Scientist: The target is a Knr4/Smi1-like domain-containing protein from Burkholderiaceae.

Target sequence: MSKLKLVKLAKSLTEDDISNFEIQFGIRMPDELRKHYLKENGGFPDCFKMCYIPKGVDPCDANGVTFNGFYPIKYPSTADGSTLEENYIDYTDTQALFDKDEYIPFAFDVSGFPHLMKFDDHAIYLLNRDVVDEDGHEVIEFVAPSLQEFIDGLISGDEFEDLISDC

Starting minibinder: MLLEELVRRYFGDDSEEQDEILDFIYRYPGSRSARYFLRALRRAEDDPEEARRLIRQFLFSIRLYKRNPEARRRFRRR

A model of the two together, with the target as the first chain:
């Protein structure tokens, strides 16, 4: 069972809203992500810090990946917040860090780095803008095999710290 | 505003958490996560509760980073 509870949800989406988004970017939203957004648009965790631990991994060995919210589609969650559309354009066109046909940036970590879903396998990745490869390019790192496994693996930061306290 | 002065505003002069943040930012001056944190902290300068939330959030991310030796080796230094 996921411990994730989202607050400050943006206005709910219709099927037509998702279709218009898909037309705008020339993509087909992966079914699991589409189903999620039809239930909850955007939102922030109700815990002040969330961390992903892969299923079956000893927390003492886990690197941890933070989660700080979903980008909302169409309707911003807050006056200062950005939408998925704005971030999609920014990462794929303005900054050109990956192609619009490779990944969709649907969420962000506590540093504002995007969580990505890869179109080829529907797995979850992180564009870690603080880690670079040998050529100086920011690294896209595998996180979880699916959106559901990512969400199910989220625990509060306080819970994570408790789990590792004896390491 | 100097980085040290901005952080000190919310911790006082000698907290270990303040020192941990400043050490990270000194060691990794090109860090994108640090830039994001400082930008957010500046926007929260009149909101002490939000500032404390941002600081605790950033500390958590720093401590996660320290647990990953591969990321530490490849961390952006510039």
């Amino acid at each position: 069972m996921s411990k994730l509870k989202l607050v400050k949800l943006a206005k709910s989406l219709t099927e037509d809203d998702i279709s218009n988004f898909e037309i705008q970017f020339g993509i087909r939203m992966p079914d699991e992500l589409r189903k999620h957004y039809l239930k909850e648009n955007g939102g922030f965790p109700d815990c002040f810090k969330m961390c992903y631990i892969p299923k079956g991994v000893d927390p003492c060995d886990a690197n941890g990946v933070t989660f700080n919210g979903f980008y909302p589609i169409k309707y911003p969650s807050t006056a200062d917040g950005s939408t998925l559309e704005e971030n999609y354009i920014d990462y794929t066109d303005t900054q050109a860090l990956f192609d619009k046909d490779e990944y969709i940036p649907f969420a962000f970590d506590v540093s504002g780095f995007p969580h990505l879903m890869k179109f080829d396998d529907h797995a979850i990745y992180l564009l870690n803008r603080d880690v670079v490869d040998e050529d100086g390019h920011e690294v896209i790192e595998f996180v979880a095999p699916s959106l559901q496994e990512f969400i199910d693996g989220l625990i509060s930061g306080d819970e994570f710290e408790d789990l590792i306290s004896d390491c | 505003m100097l980085l040290e002065e901005l952080v000190r505003r919310y911790f006082g002069d000698d907290s270990e958490e303040q020192d941990e943040i400043l050490d990270f930012i000194y060691r990794y001056p090109g860090s994108r996560s640090a830039r994001y944190f400082l930008r957010a902290l500046r926007r929260a300068e009149d909101d002490p509760e939000e500032a404390r939330r941002l600081i605790r959030q950033f500390l958590f991310s720093i401590r996660l980073y320290k647990r990953n030796p591969e990321a530490r080796r490849r961390f952006r230094r510039r």

All structures and binding effects here are model predictions, not experimental findings.

In the first round, is the binder's Ser61→Lys variant predicted to be stronger or weaker than the starting design?

Colleague: Stronger, and it becomes the working design. Ser61, in helix 4, only grazes the target's Val110 and Ser111. Lysine lies against both, hydrogen-bonds to Ser111 and forms a salt bridge with the target's Asp109, so its length and charge probably both help. The binder's Tyr65 also gains a hydrogen bond to the target's Asp130.

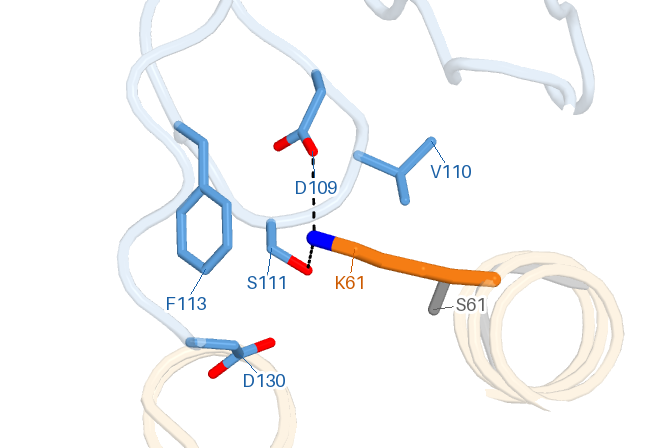
Ser61→Lys near the target's Asp109, Val110 and Ser111, with the old side chain gray, the new one orange and target residues blue. Throughout, dashed lines are the polar contacts of just the one model drawn; the discussion ignores those that don't recur across predictions.

Scientist: Should Arg32→Pro be avoided?

Colleague: Not necessarily; it's predicted to be neutral, so the working design stands. Arg32, in helix 3, forms a salt bridge with the target's Glu138 and a backbone hydrogen bond to Asp130. Proline loses both but still touches the target's Phe113 and Arg129. Removing a positive charge beside Arg129 may offset the loss.

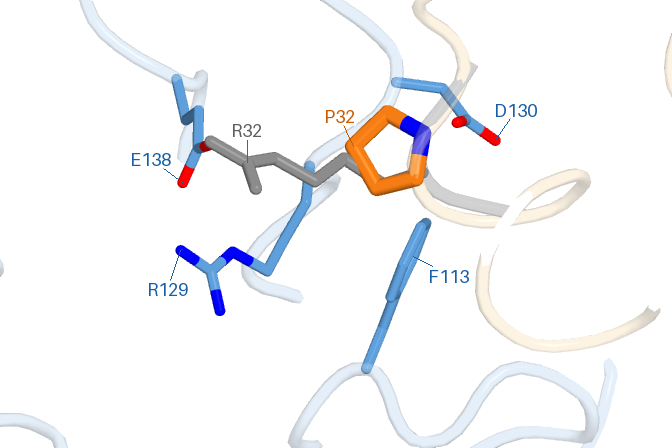
Arg32→Pro beside the target's Phe113, Arg129, Asp130 and Glu138.

Scientist: Is the Phe60→Ile variant a stronger binder?

Colleague: No, it's predicted to bind about as well, and Phe60 stays. The ring rests on the target's Lys49, Cys51, Thr66, Gly157 and Phe160. Isoleucine keeps the last two and trades the others for Met50 and Glu161, suggesting this patch accepts different hydrophobic shapes.

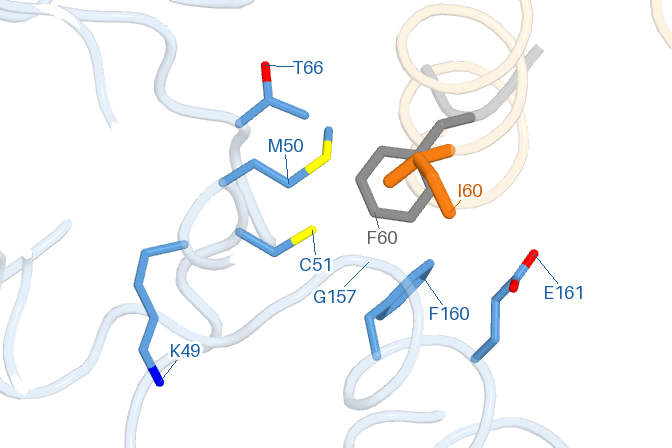
Phe60→Ile among the target's Lys49, Met50, Cys51 and Phe160.

Scientist: Does Tyr36→Asn reduce the binder's hold?

Colleague: No, the predicted hold is unaffected, and we keep tyrosine. It lies in helix 3, against the target's Ser111 and Gly112. Asparagine replaces that packing with a hydrogen bond to Ser111's backbone, apparently an even exchange.

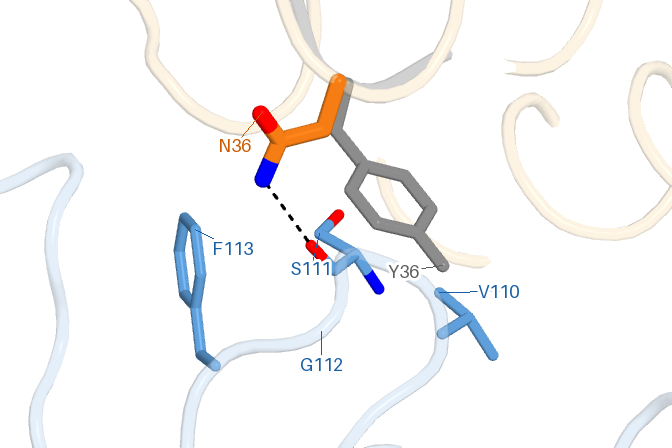
Tyr36→Asn beside the target's Ser111 and Gly112.

Scientist: What happens if we go with Ser31→Tyr?

Colleague: Predicted binding gets much weaker, so serine stays. From its loop, Ser31 hydrogen-bonds to the target's Asp130. The tyrosine variant has no reliable modelled placement, so I can only infer that the ring is too bulky to take over that bond.

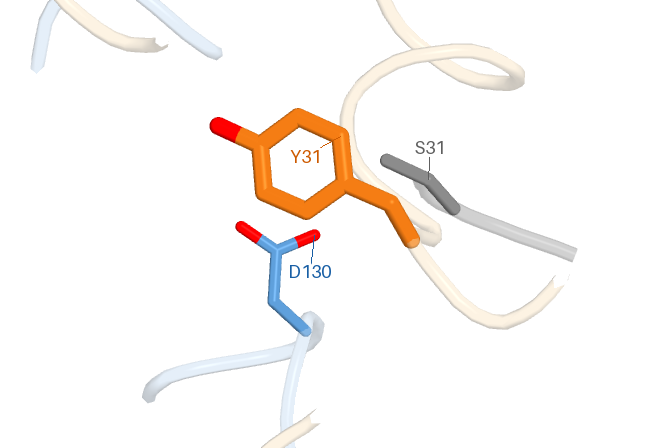
Ser31→Tyr near the target's Asp130.

Scientist: Suppose Ile55→Leu were introduced. What would happen?

Colleague: Probably little change in predicted binding, so it isn't adopted. Neither side chain makes lasting contact with the target from this spot in helix 4. The binder's Phe37 newly touches the target's Val110 and Ser111, without evident benefit.

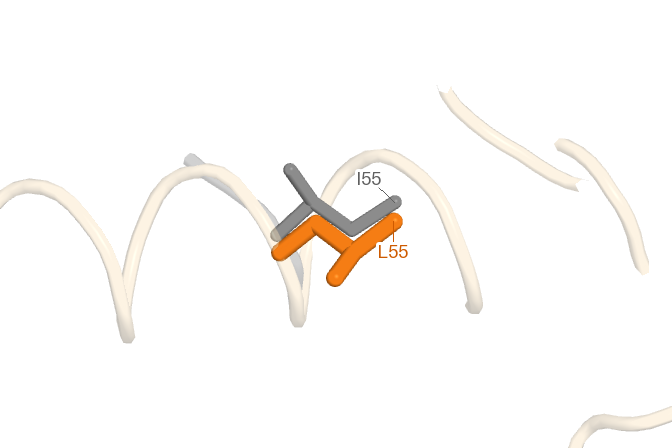
Ile55→Leu, with no target residue close enough to draw.

Scientist: Which describes Ser33→His better, stronger or weaker than the working design?

Colleague: Far weaker in the predictions, so we leave it out. Ser33, in helix 3, hydrogen-bonds to the target's Ser111 and Asp130. Histidine keeps a bond to Ser111 and the backbone bond to Asp130, but loses the side-chain bond to that aspartate. A small hydroxyl seems to fit between them as a ring cannot.

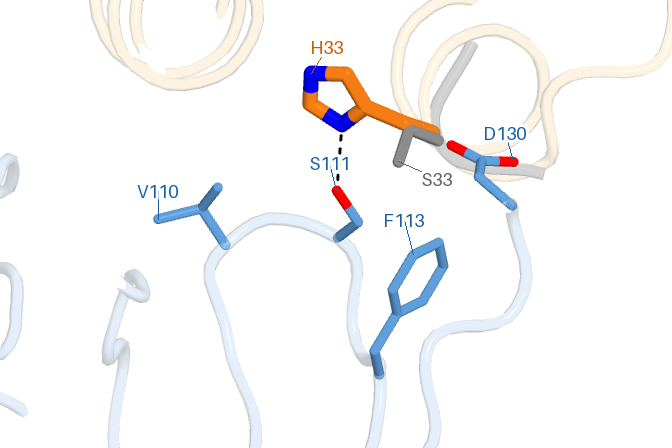
Ser33→His near the target's Ser111, Phe113 and Asp130.

Scientist: Is Arg52→Lys a mutation to avoid?

Colleague: Not especially; it's neutral in the model, and Arg52 remains. The swap preserves charge in helix 4, and neither residue consistently reaches the target.

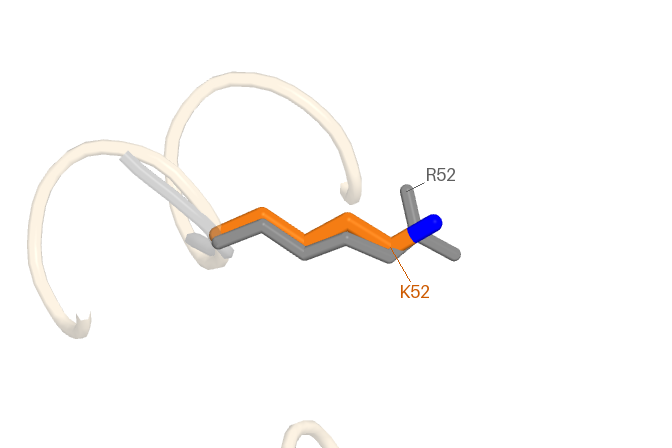
Arg52→Lys, with no target residue near enough to show.

Scientist: Does Ser33→Tyr make a stronger binder?

Colleague: No, a much weaker one by prediction, and it's dropped. Serine's bonds to the target's Ser111 and Asp130 give way to a complex that can't be modelled with confidence. Alongside the histidine result, this suggests there is little room here.

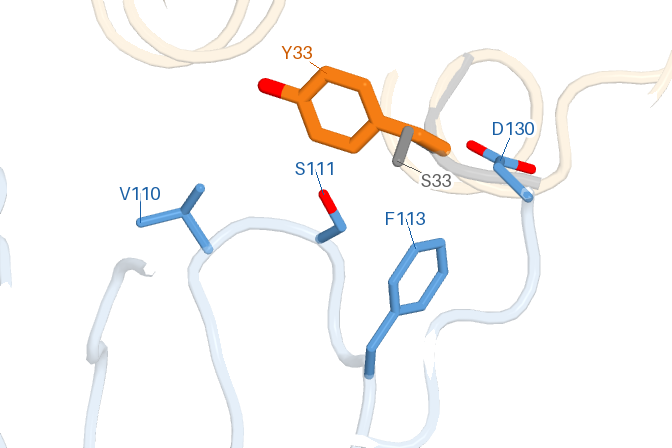
Ser33→Tyr near the target's Ser111, Phe113 and Asp130.

Scientist: Does Lys61→Thr loosen the hold on the target?

Colleague: Yes, the predicted hold is reduced, so lysine is retained. Threonine only brushes the target's Val110 and Ser111, losing the Asp109 salt bridge and the Ser111 hydrogen bond. The binder's Gln57 and Arg67 lose hydrogen bonds too. Like serine, threonine is short and uncharged, which probably explains the drop.

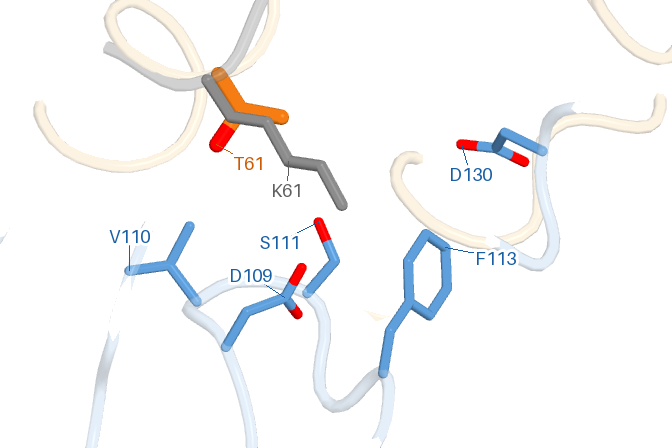
Lys61→Thr beside the target's Asp109, Val110 and Ser111.

Scientist: What if we go with Arg74→Lys?

Colleague: Predicted binding is roughly unchanged, as is the working design. In helix 5, either residue leans on the target's Val131 and forms a backbone-to-backbone hydrogen bond with Val132, which needs no particular side-chain tip.

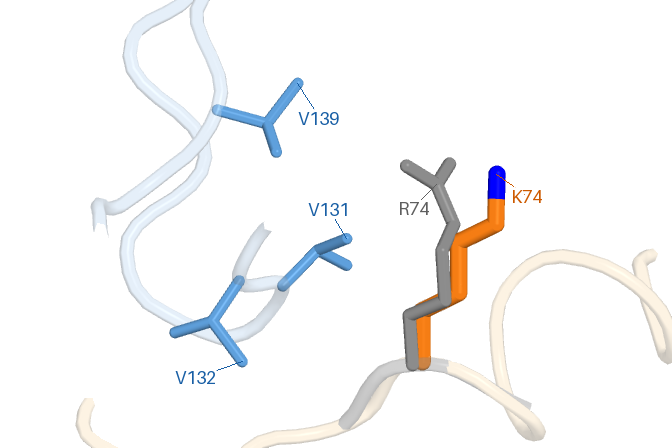
Arg74→Lys beside the target's Val131 and Val132.

Scientist: And if Arg74→Met were introduced?

Colleague: I'd expect little change there either, so arginine stays. Methionine preserves the same contacts with the target's Val131 and Val132, implying that positive charge is dispensable here.

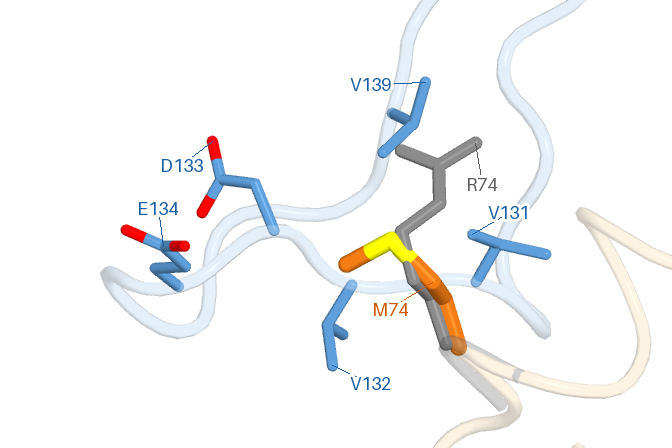
Arg74→Met near the target's Val131, Val132 and Asp133.

Scientist: Would you call the Arg32→Lys variant stronger or weaker?

Colleague: Neither; it's predicted to bind equivalently and isn't carried forward. Lysine reproduces arginine's contacts, including the salt bridge to the target's Glu138 and the like charge beside Arg129. Touching the target's Phe113 and Arg129 is what arginine, lysine and proline have in common.

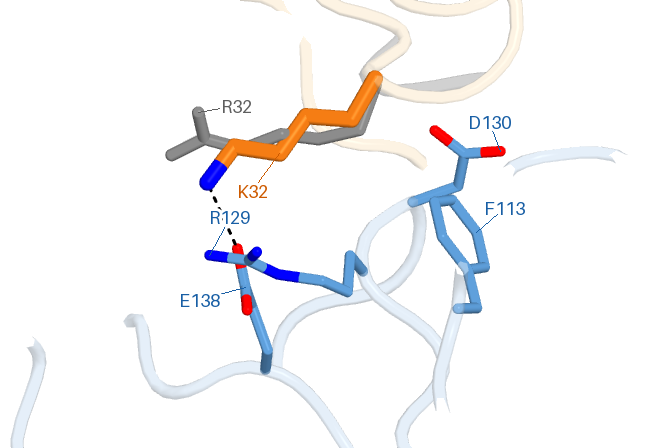
Arg32→Lys beside the target's Phe113, Arg129 and Glu138.

Scientist: Should we steer clear of Phe60→Tyr?

Colleague: Yes, predicted binding drops, and phenylalanine stays. Tyrosine keeps most of the ring's contacts and reaches the target's Glu161, but loses Phe160, which both phenylalanine and isoleucine touch. Its hydroxyl finds no hydrogen bond to the target and may be unwelcome in this patch.

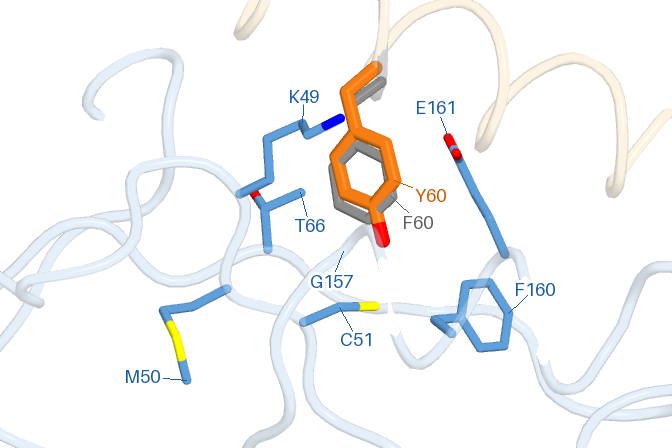
Phe60→Tyr among the target's Cys51, Thr66, Phe160 and Glu161.

Scientist: Is the Phe75→Met variant stronger?

Colleague: Yes, it's predicted to be stronger and becomes the working design. In this loop near the binder's end, phenylalanine touches the target's Val131, whereas methionine lies against Asp130. The binder's Arg67 also loses touch with the target's Phe160. These contacts don't explain the gain, though a flexible side chain may settle more easily.

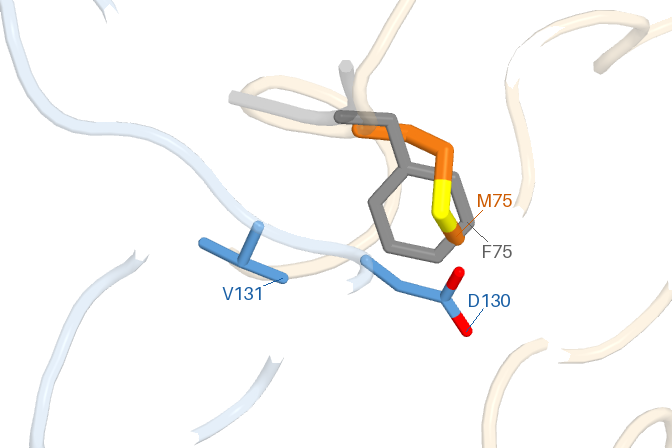
Phe75→Met beside the target's Asp130 and Val131.

Scientist: Does Met75→His reduce the hold?

Colleague: Yes, the modelled hold weakens, so methionine is kept. Histidine also touches the target's Asp130, so that contact alone can't account for methionine's advantage. The cost may lie elsewhere: the binder's Tyr65 loses its hydrogen bond to Asp130, and its Phe60 loses contact with the target's Phe160 and Glu161.

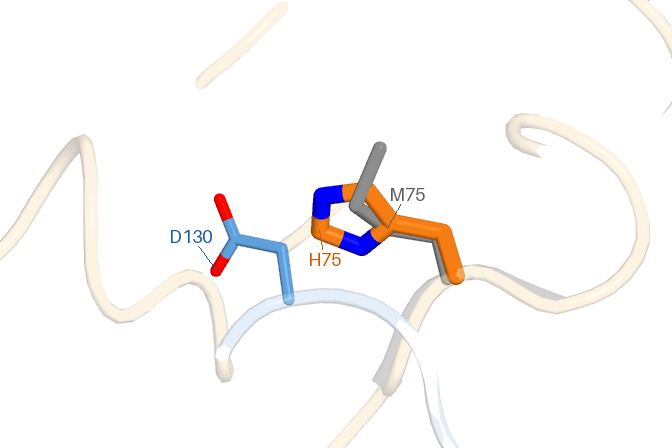
Met75→His beside the target's Asp130.

Scientist: What happens to binding with Tyr36→Phe?

Colleague: Nothing much in the predictions, and tyrosine remains. Phenylalanine covers the target's Ser111 and Gly112 just as tyrosine does, so the hydroxyl appears unnecessary.

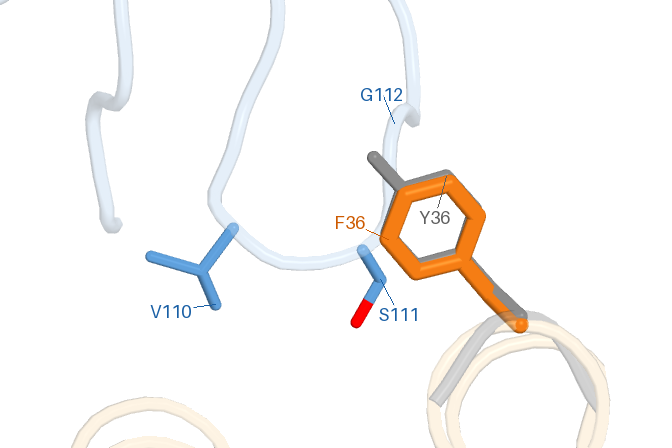
Tyr36→Phe beside the target's Val110, Ser111 and Gly112.

Scientist: Suppose we introduced Gln57→Ala. What then?

Colleague: Predicted binding would hardly change, so we keep glutamine. From helix 4, it hydrogen-bonds to the target's Asn68 and Phe48 backbone and touches Phe48 and Val110. Alanine retains only the Val110 contact. Those hydrogen bonds may do little more than replace bonds to water.

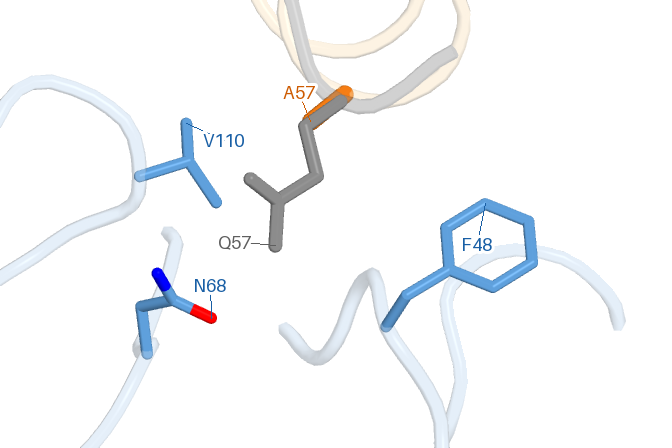
Gln57→Ala near the target's Phe48, Asn68 and Val110.

Scientist: Which design comes out best overall?

Colleague: The one with Ser61→Lys + Phe75→Met. It is predicted to bind far better than the starting design, with a confidently modelled interface.

Final sequence: MLLEELVRRYFGDDSEEQDEILDFIYRYPGSRSARYFLRALRRAEDDPEEARRLIRQFLFKIRLYKRNPEARRRMRRR

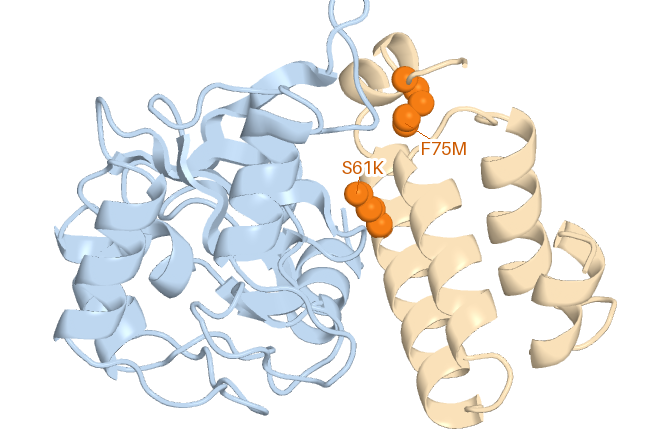
The final complex, with the target pale blue, the binder pale orange and the Ser61→Lys + Phe75→Met side chains as orange spheres.

Scientist: So what does this target want from a binder?

Colleague: The predictions favor small hydrogen-bonding side chains around the target's Asp130, supplied by the binder's Ser31 and Ser33. They favor a long, positive residue at binder position 61 to reach the target's Asp109, a hydrophobic phenylalanine or isoleucine at 60 against the target's Phe160, and methionine over either ring tried at 75. The binder's Tyr65, Arg67 and Arg76 also contribute hydrogen bonds, though their importance is untested.

Binder positions 32, 36, 57 and 74 touch the target but tolerate the mutations tried, while 52 and 55 make no lasting contact. The predictions argue against threonine or serine at 61, tyrosine at 60 and, above all, bulky rings at 31 or 33.